# Mutating a minibinder against an archaeal ACT domain-containing protein

The target is an ACT domain-containing protein from a Candidatus Bathyarchaeota archaeon, and the binder has 87 residues.

Target sequence: MITAVKRARVTYTPKTEYQKIVAESRITLRTDVAKISIEKTRRSLEKARLISADFPEAFFQVLEGASTLTLITDEGIFDEVRSIFKKEEILGEKRNLAALIVQSPHEIVDTPGCIVAFYNPISRAHINIEETVSCFTETIIVLRMEDAAKAFSILSDLIFRMRKDLH

Starting binder: DDEAALAVFREFIRIFAERFPGEAPEFDPEELRLVFRSPDFRITLEKDNGQFILTMEFNNGSRVRLIPSDSDFLIEVFRELLAKVAR

The predicted pose of the binder on its target:
């Protein structure tokens, strides 16, 4: 029965293009991650920029919102990073996190719907996402440490399955 | 500590022998680096700057990598990853 799905294929990203992007993706799980959210001001943004220079080998991400900076760091530098900011600047913090980092082929930038391939299976597993960011070809998903192994297994299975389906 | 690190590498070798009888990874105890190569994928375990890094890379360029919190977590995830691949 070959005719039932012709119209659906025309309106969506071709399945093989989507599968190829996922199958060629690279994922990294980093454990021992923490986050801190800070009031965004000229001074706090300036302080955040200096941190990456002071800890060049550490995992460190700055998520700049309209009124908030969220810093995602290795646990090992978290106390030092927090000490840079005044208590009244700190909006919240959370420790015992992990980061799933997905690096995808360049084509993901122009492929509609492909980004949700990584979010959907995590959401269906009822895993809470603490933070997420997409920057060009890179997607970072921050999770609780207790969910890290399961989330990593889910995305690894996705990549392995898409890889096998293309052969 | 080098002795604790060597215990992790020995456990990896044991797990490999269970999964792929008759095959052994190449282990360099001076560099703290273990590599297993097959036609389809490569697995590398290394300890660099006090941190273990586990990498499984496939010939199409896809990769899954773990930078773990501790050796028990590393070993558990490694068993699961190894079970997902054939040969």
């Amino acid at each position: 029965m070959i005719t039932a799905v012709k119209r659906a294929r025309v309106t969506y990203t071709p399945k093989t293009e989507y599968q190829k992007i996922v199958a060629e993706s690279r994922i990294t799980l980093r454990t021992d991650v923490a986050k801190i959210s800070i009031e965004k001001t000229r001074r706090s943004l300036e302080k955040a920029r200096l941190i990456s220079a002071d800890f060049p080998e550490a995992f460190f991400q700055v998520l700049e919102g309209a009124s908030t900076l969220t810093l995602i760091t290795d646990e090992g530098i978290f106390d030092e990073v927090r000490s840079i900011f005044k208590k009244e600047e700190i909006l919240g913090e959370k420790r015992n996190l992990a980061a799933l980092i997905v690096q995808s082929p360049h084509e993901i930038v122009d492929t509609p719907g492909c980004i949700v391939a990584f979010y959907n299976p995590i959401s269906r597993a009822h895993i809470n996402i603490e933070e997420t960011v997409s920057c060009f070809t890179e997607t970072i998903i921050v999770l609780r440490m207790e969910d890290a192994a399961k989330a990593f297994s889910i995305l690894s299975d996705l990549i392995f399955r898409m890889r096998k389906d293309l052969h | 500590d080098d002795e604790a690190a060597l215990a992790v590498f020995r456990e990896f070798i044991r797990i490999f022998a269970e999964r792929f009888p008759g095959e052994a990874p190449e282990f360099d105890p001076e560099e703290l680096r273990l590599v297993f190569r097959s036609p389809d994928f490569r697995i590398t375990l290394e300890k660099d700057n006090g941190q273990f890094i586990l990498t499984m890379e496939f010939n199409n360029g896809s990769r899954v990598r773990l930078i773990p919190s501790d050796s028990d977590f590393l070993i558990e995830v490694f068993r699961e990853l190894l079970a997902k691949v054939a040969r």

The site comprises a target strand, Arg26 to Arg30, its flanking residues, and a helical face running from Met145 to Lys164. The binder's fifth strand pairs with the target strand, while its second helix lies against the helical face. All structures and binding outcomes here are computed; nothing is measured.

## Val64→Glu

Predicted affinity decreases sharply. Binder Val64, in the pairing strand, packs against target Ile27, Phe152, Ser156 and Phe160. With glutamate, no reliable complex emerges, probably because a charge is costly to bury in this largely hydrophobic patch.

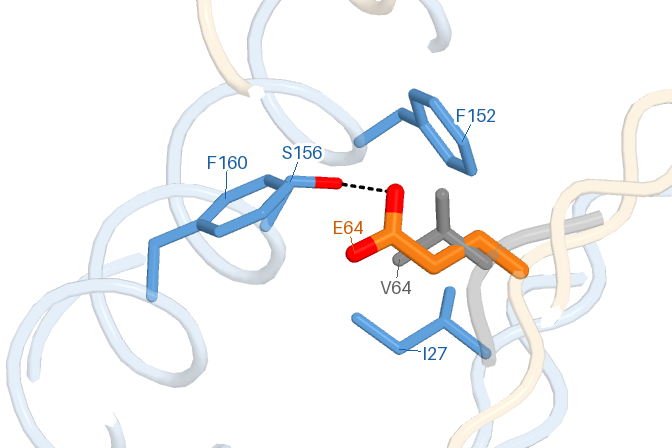
Val64→Glu beside target Ile27, Phe152, Ser156 and Phe160, with the old side chain gray, the new one orange and target residues blue. The close-ups each come from a single predicted structure, whose polar contacts are dashed; some don't hold up in repeat predictions, and the text doesn't count them.

## Arg63→Met/Ser69→Arg

This candidate ranks higher and becomes the running best. Met63 keeps the backbone hydrogen bonds to target Ser25 and Ile27 and the packing against Arg26. It gives up a hydrogen bond to Gln103 but removes a positive charge beside Arg26, although binder Arg65 now lies near that residue. In the loop, Arg69 adds packing against target Thr31 and Met145. Either mutation could account for the gain.

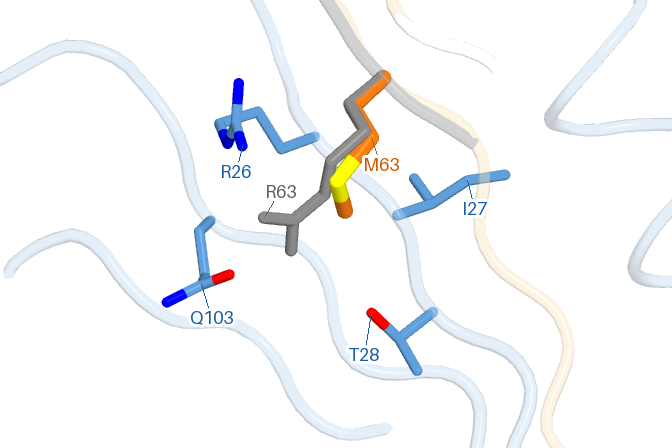
Arg63→Met with target Arg26, Ile27, Thr28 and Gln103.

## Ile67→Phe

Predicted binding is much weaker. Binder Ile67 packs against target Thr28 and Arg30 and forms backbone hydrogen bonds with Leu29 and Thr31. Phenylalanine loses the Arg30 and Thr31 contacts, suggesting that its ring disturbs this end of the strand pairing.

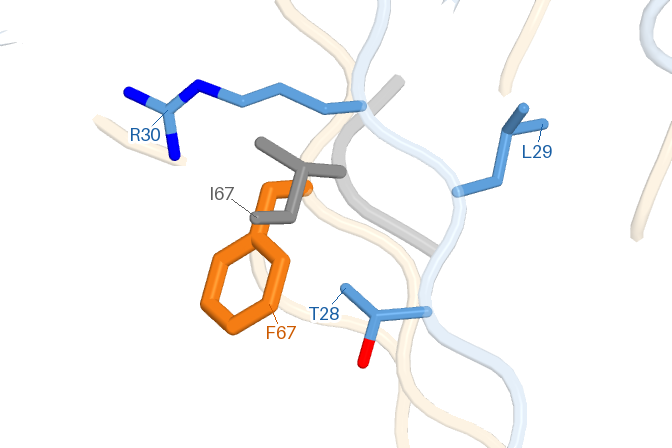
Ile67→Phe with target Thr28, Leu29 and Arg30.

## Glu57→Gly/Lys84→Tyr

The pair is predicted to destabilize the complex severely. Binder Glu57, in the fourth strand, forms a salt bridge with target Arg26; helical Lys84 forms one with Asp157 and hydrogen-bonds to Ser153. The candidate has no dependable pose. Glycine may loosen the sheet or tyrosine may crowd the helices, but their effects cannot be separated.

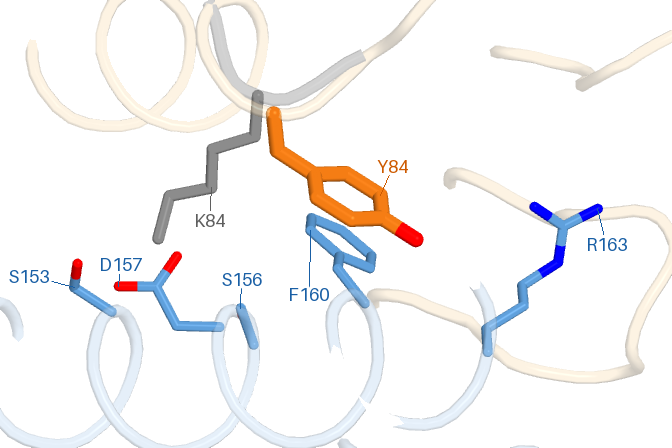
Lys84→Tyr, laid onto the earlier design's pose, with target Ser153, Asp157 and Phe160.

## Ser62→Gly

The ranking is essentially unchanged, and the mutation is not kept. Binder Ser62, early in the pairing strand, packs against target Glu24, whereas glycine only grazes it. Some neighboring contacts also lapse, yet the serine side chain appears dispensable.

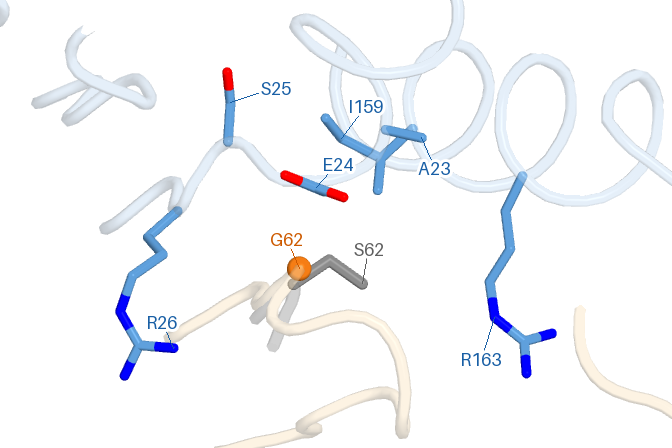
Ser62→Gly near target Ala23, Glu24 and Ser25.

## Asn60→Thr

Here predicted affinity decreases. Binder Asn60, in the loop before the pairing strand, hydrogen-bonds to target Arg163 and the backbone of Ala23. Threonine keeps the Arg163 contacts but loses Ala23, so the longer amide seems better suited to bridging them.

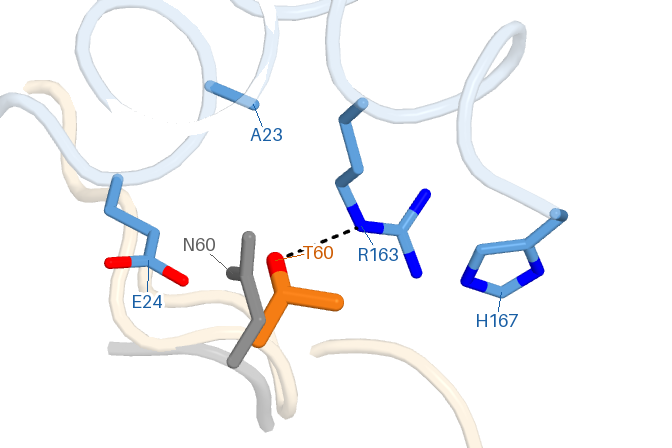
Asn60→Thr with target Ala23, Glu24 and Arg163.

## Arg65→Ile

This candidate ranks far lower. Isoleucine retains Arg65's backbone pairing with target Ile27 and Leu29 and its packing on Thr28, while removing a like charge near Arg26. However, binder Glu57 loses its salt bridge and binder Ile67 no longer packs against Arg30. The branched side chain may displace its neighbors, though the contacts hardly explain so large a drop.

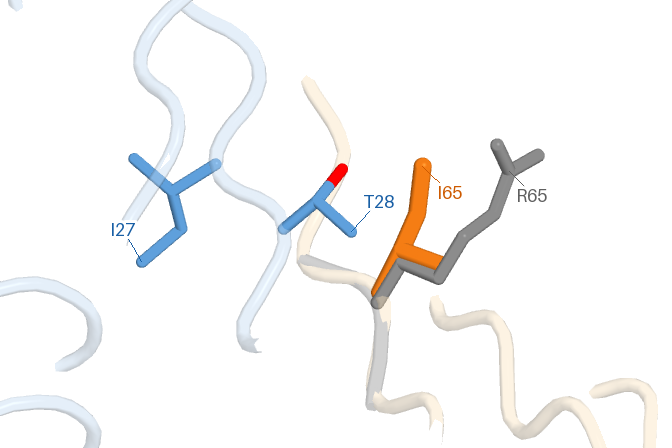
Arg65→Ile with target Ile27 and Thr28.

## Lys84→Gln

The mutation is predicted to boost binding and joins the running best. Binder Gln84 gives up the salt bridge to target Asp157 but keeps the Ser153 hydrogen bonds, adding others to Ser156 and the Asp157 backbone. Binder Glu80 now reaches Ser153, and Val85 packs against Phe160. An amide, able to both donate and accept hydrogen bonds, plausibly suits this serine-bearing surface.

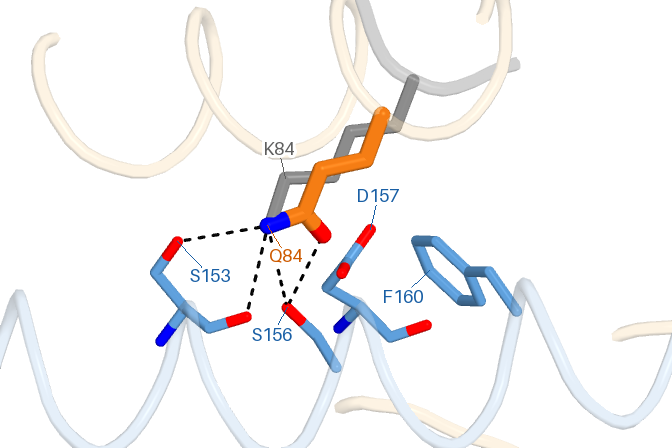
Lys84→Gln with target Ser153, Ser156, Asp157 and Phe160.

## Glu57→Tyr

Predicted binding is far weaker. Binder Tyr57 makes no lasting target contact in place of the Arg26 salt bridge, and binder Met63 loses its backbone pairing with Ser25. The bulky ring may perturb the adjacent strand.

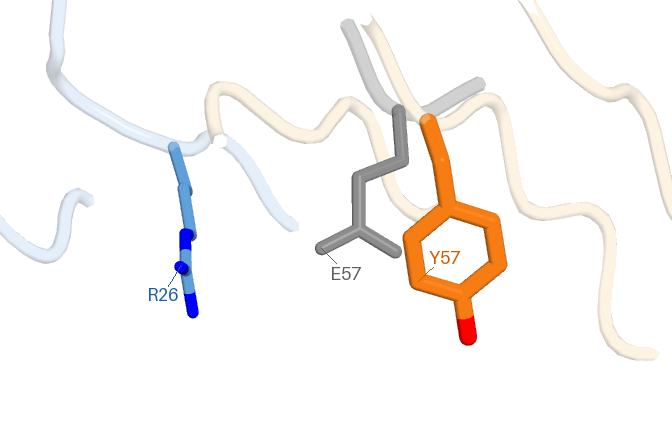
Glu57→Tyr near target Arg26.

## Ala17→Thr

Predicted affinity holds steady, and Ala17 stays. This position lies in the binder's first helix, where neither side chain makes sustained contact with the target.

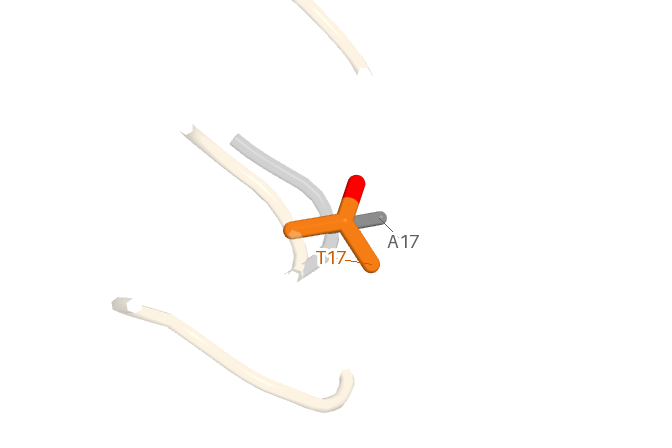
Ala17→Thr, with no target residue close enough to be drawn.

## Phe58→Asn/Glu80→Tyr

Together these are predicted to diminish binding greatly. Binder Phe58, in the fourth strand, packs against target Phe160 and Arg163, while helical Glu80 hydrogen-bonds to Ser153. The candidate cannot be placed with confidence. Lost aromatic packing and added bulk between the helices are both possible causes.

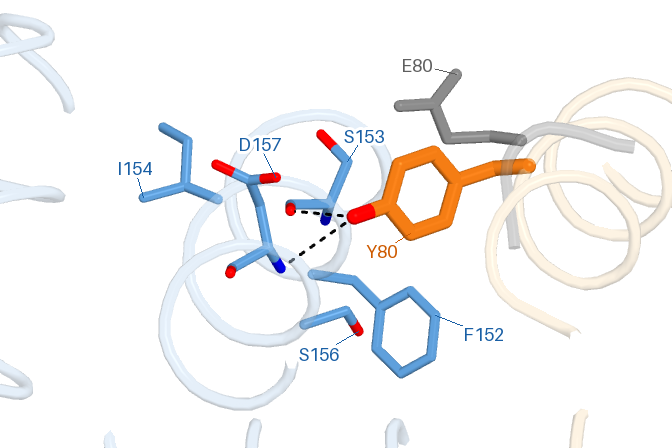
Glu80→Tyr with target Phe152, Ser153, Ser156 and Asp157.

## Phe73→Tyr/Glu80→Leu

The candidate ranks much lower. Phe73, in the binder's second helix, nestles among target Leu29, Thr31, Met145, Ala148 and Ala149; tyrosine merely brushes Met145. Leu80 also forfeits the Ser153 hydrogen bond. The pocket may not accommodate a hydroxyl, but neither mutation is tested alone.

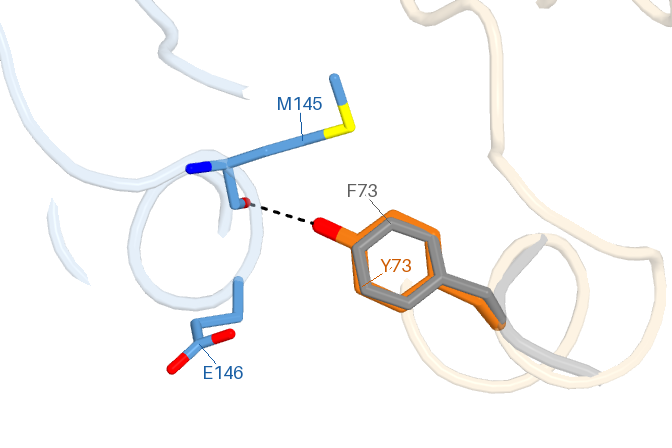
Phe73→Tyr, with the old binder laid onto the new pose, near target Met145 and Glu146.

## Pro68→Thr

This mutation is predicted to stabilize the complex and is carried forward. Pro68, at the end of the binder's pairing strand, scarcely meets target Thr31, whereas threonine packs against it and forms a hydrogen bond. Binder Ile67 and Arg69 each give up a backbone hydrogen bond to Thr31, and Arg69 shifts from Met145 toward Asp32, forming a salt bridge with Asp74. Removing proline's constraint may permit this rearrangement.

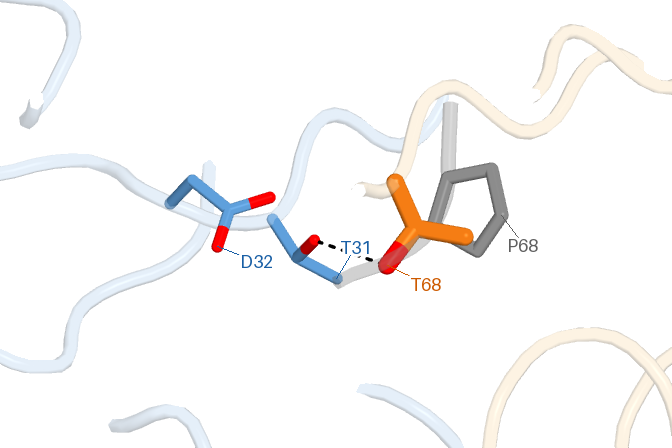
Pro68→Thr with target Thr31 and Asp32.

## Glu57→Val/Glu80→Val

Predicted binding is about the same, so neither is kept. The binder loses Glu57's salt bridge to target Arg26 and Glu80's hydrogen bond to Ser153, and the valines make little target contact. Neither polar interaction appears essential in this background.

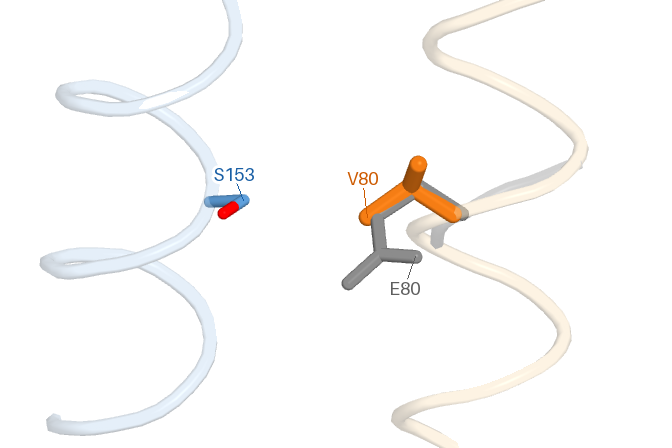
Glu80→Val beside target Ser153.

## Arg65→Met

The candidate ranks level with the running best, which stands. Binder Met65 preserves the pairing with target Ile27 and Leu29 and the packing on Thr28. Compared with isoleucine, tried in an earlier background, this suggests that a long, flexible side chain matters more than charge.

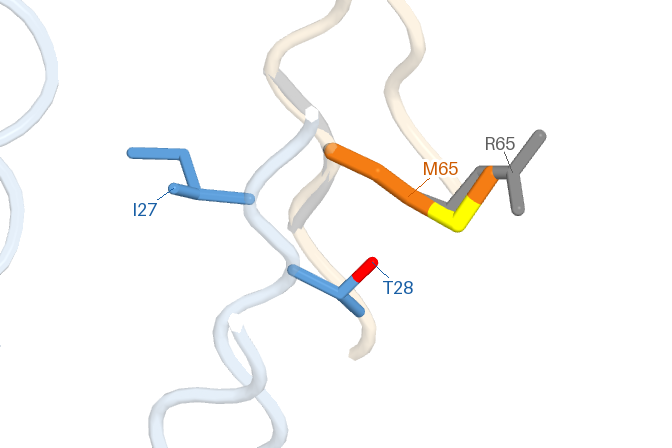
Arg65→Met with target Ile27 and Thr28.

## Glu57→Leu

Predicted affinity shows no clear change, and Glu57 remains. Leucine only skims target Arg26, while binder Ser62 and Arg65 gain hydrogen bonds to Ala23 and Thr28. With valine also tolerated, tyrosine's penalty more likely reflects bulk than the missing salt bridge.

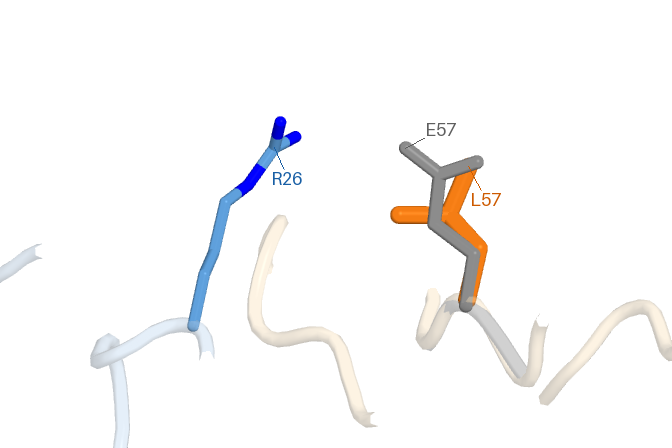
Glu57→Leu near target Arg26.

## The resulting design

The best design carries Arg63→Met/Pro68→Thr/Ser69→Arg/Lys84→Gln. It ranks far higher than the starting binder, with a confidently predicted interface.

Final sequence: DDEAALAVFREFIRIFAERFPGEAPEFDPEELRLVFRSPDFRITLEKDNGQFILTMEFNNGSMVRLITRDSDFLIEVFRELLAQVAR

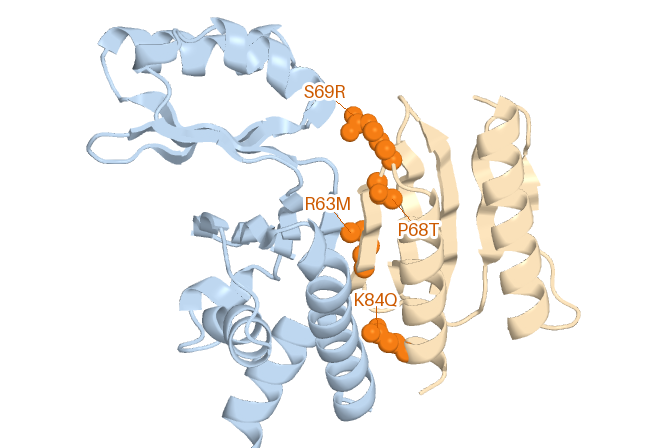
The final complex, with the target pale blue, the binder pale orange and side chains that differ from the start as orange spheres.

## What the predictions favor

The predictions favor a binder strand paired along target Ser25 to Thr31, with nonpolar side chains covering the adjacent helix. Binder Val64 faces Ile27, Phe152 and Phe160, and isoleucine at 67 fits against Thr28 and Arg30. Phe58 and Phe73 supply aromatic packing, although each is changed only alongside another mutation.

Around this core, the preferred binder residues are asparagine at 60, threonine at 68, glutamine at 84 and a long, flexible side chain at 65. Met63 and Arg69 are favored as a pair, the former avoiding a like charge beside target Arg26 and the latter reaching Asp32 and Asp74. Binder positions 17, 57, 62 and 80 tolerate some substitution. The changes to avoid are a buried charge at 64, aromatic bulk at 57 or 67, isoleucine at 65 and threonine at 60.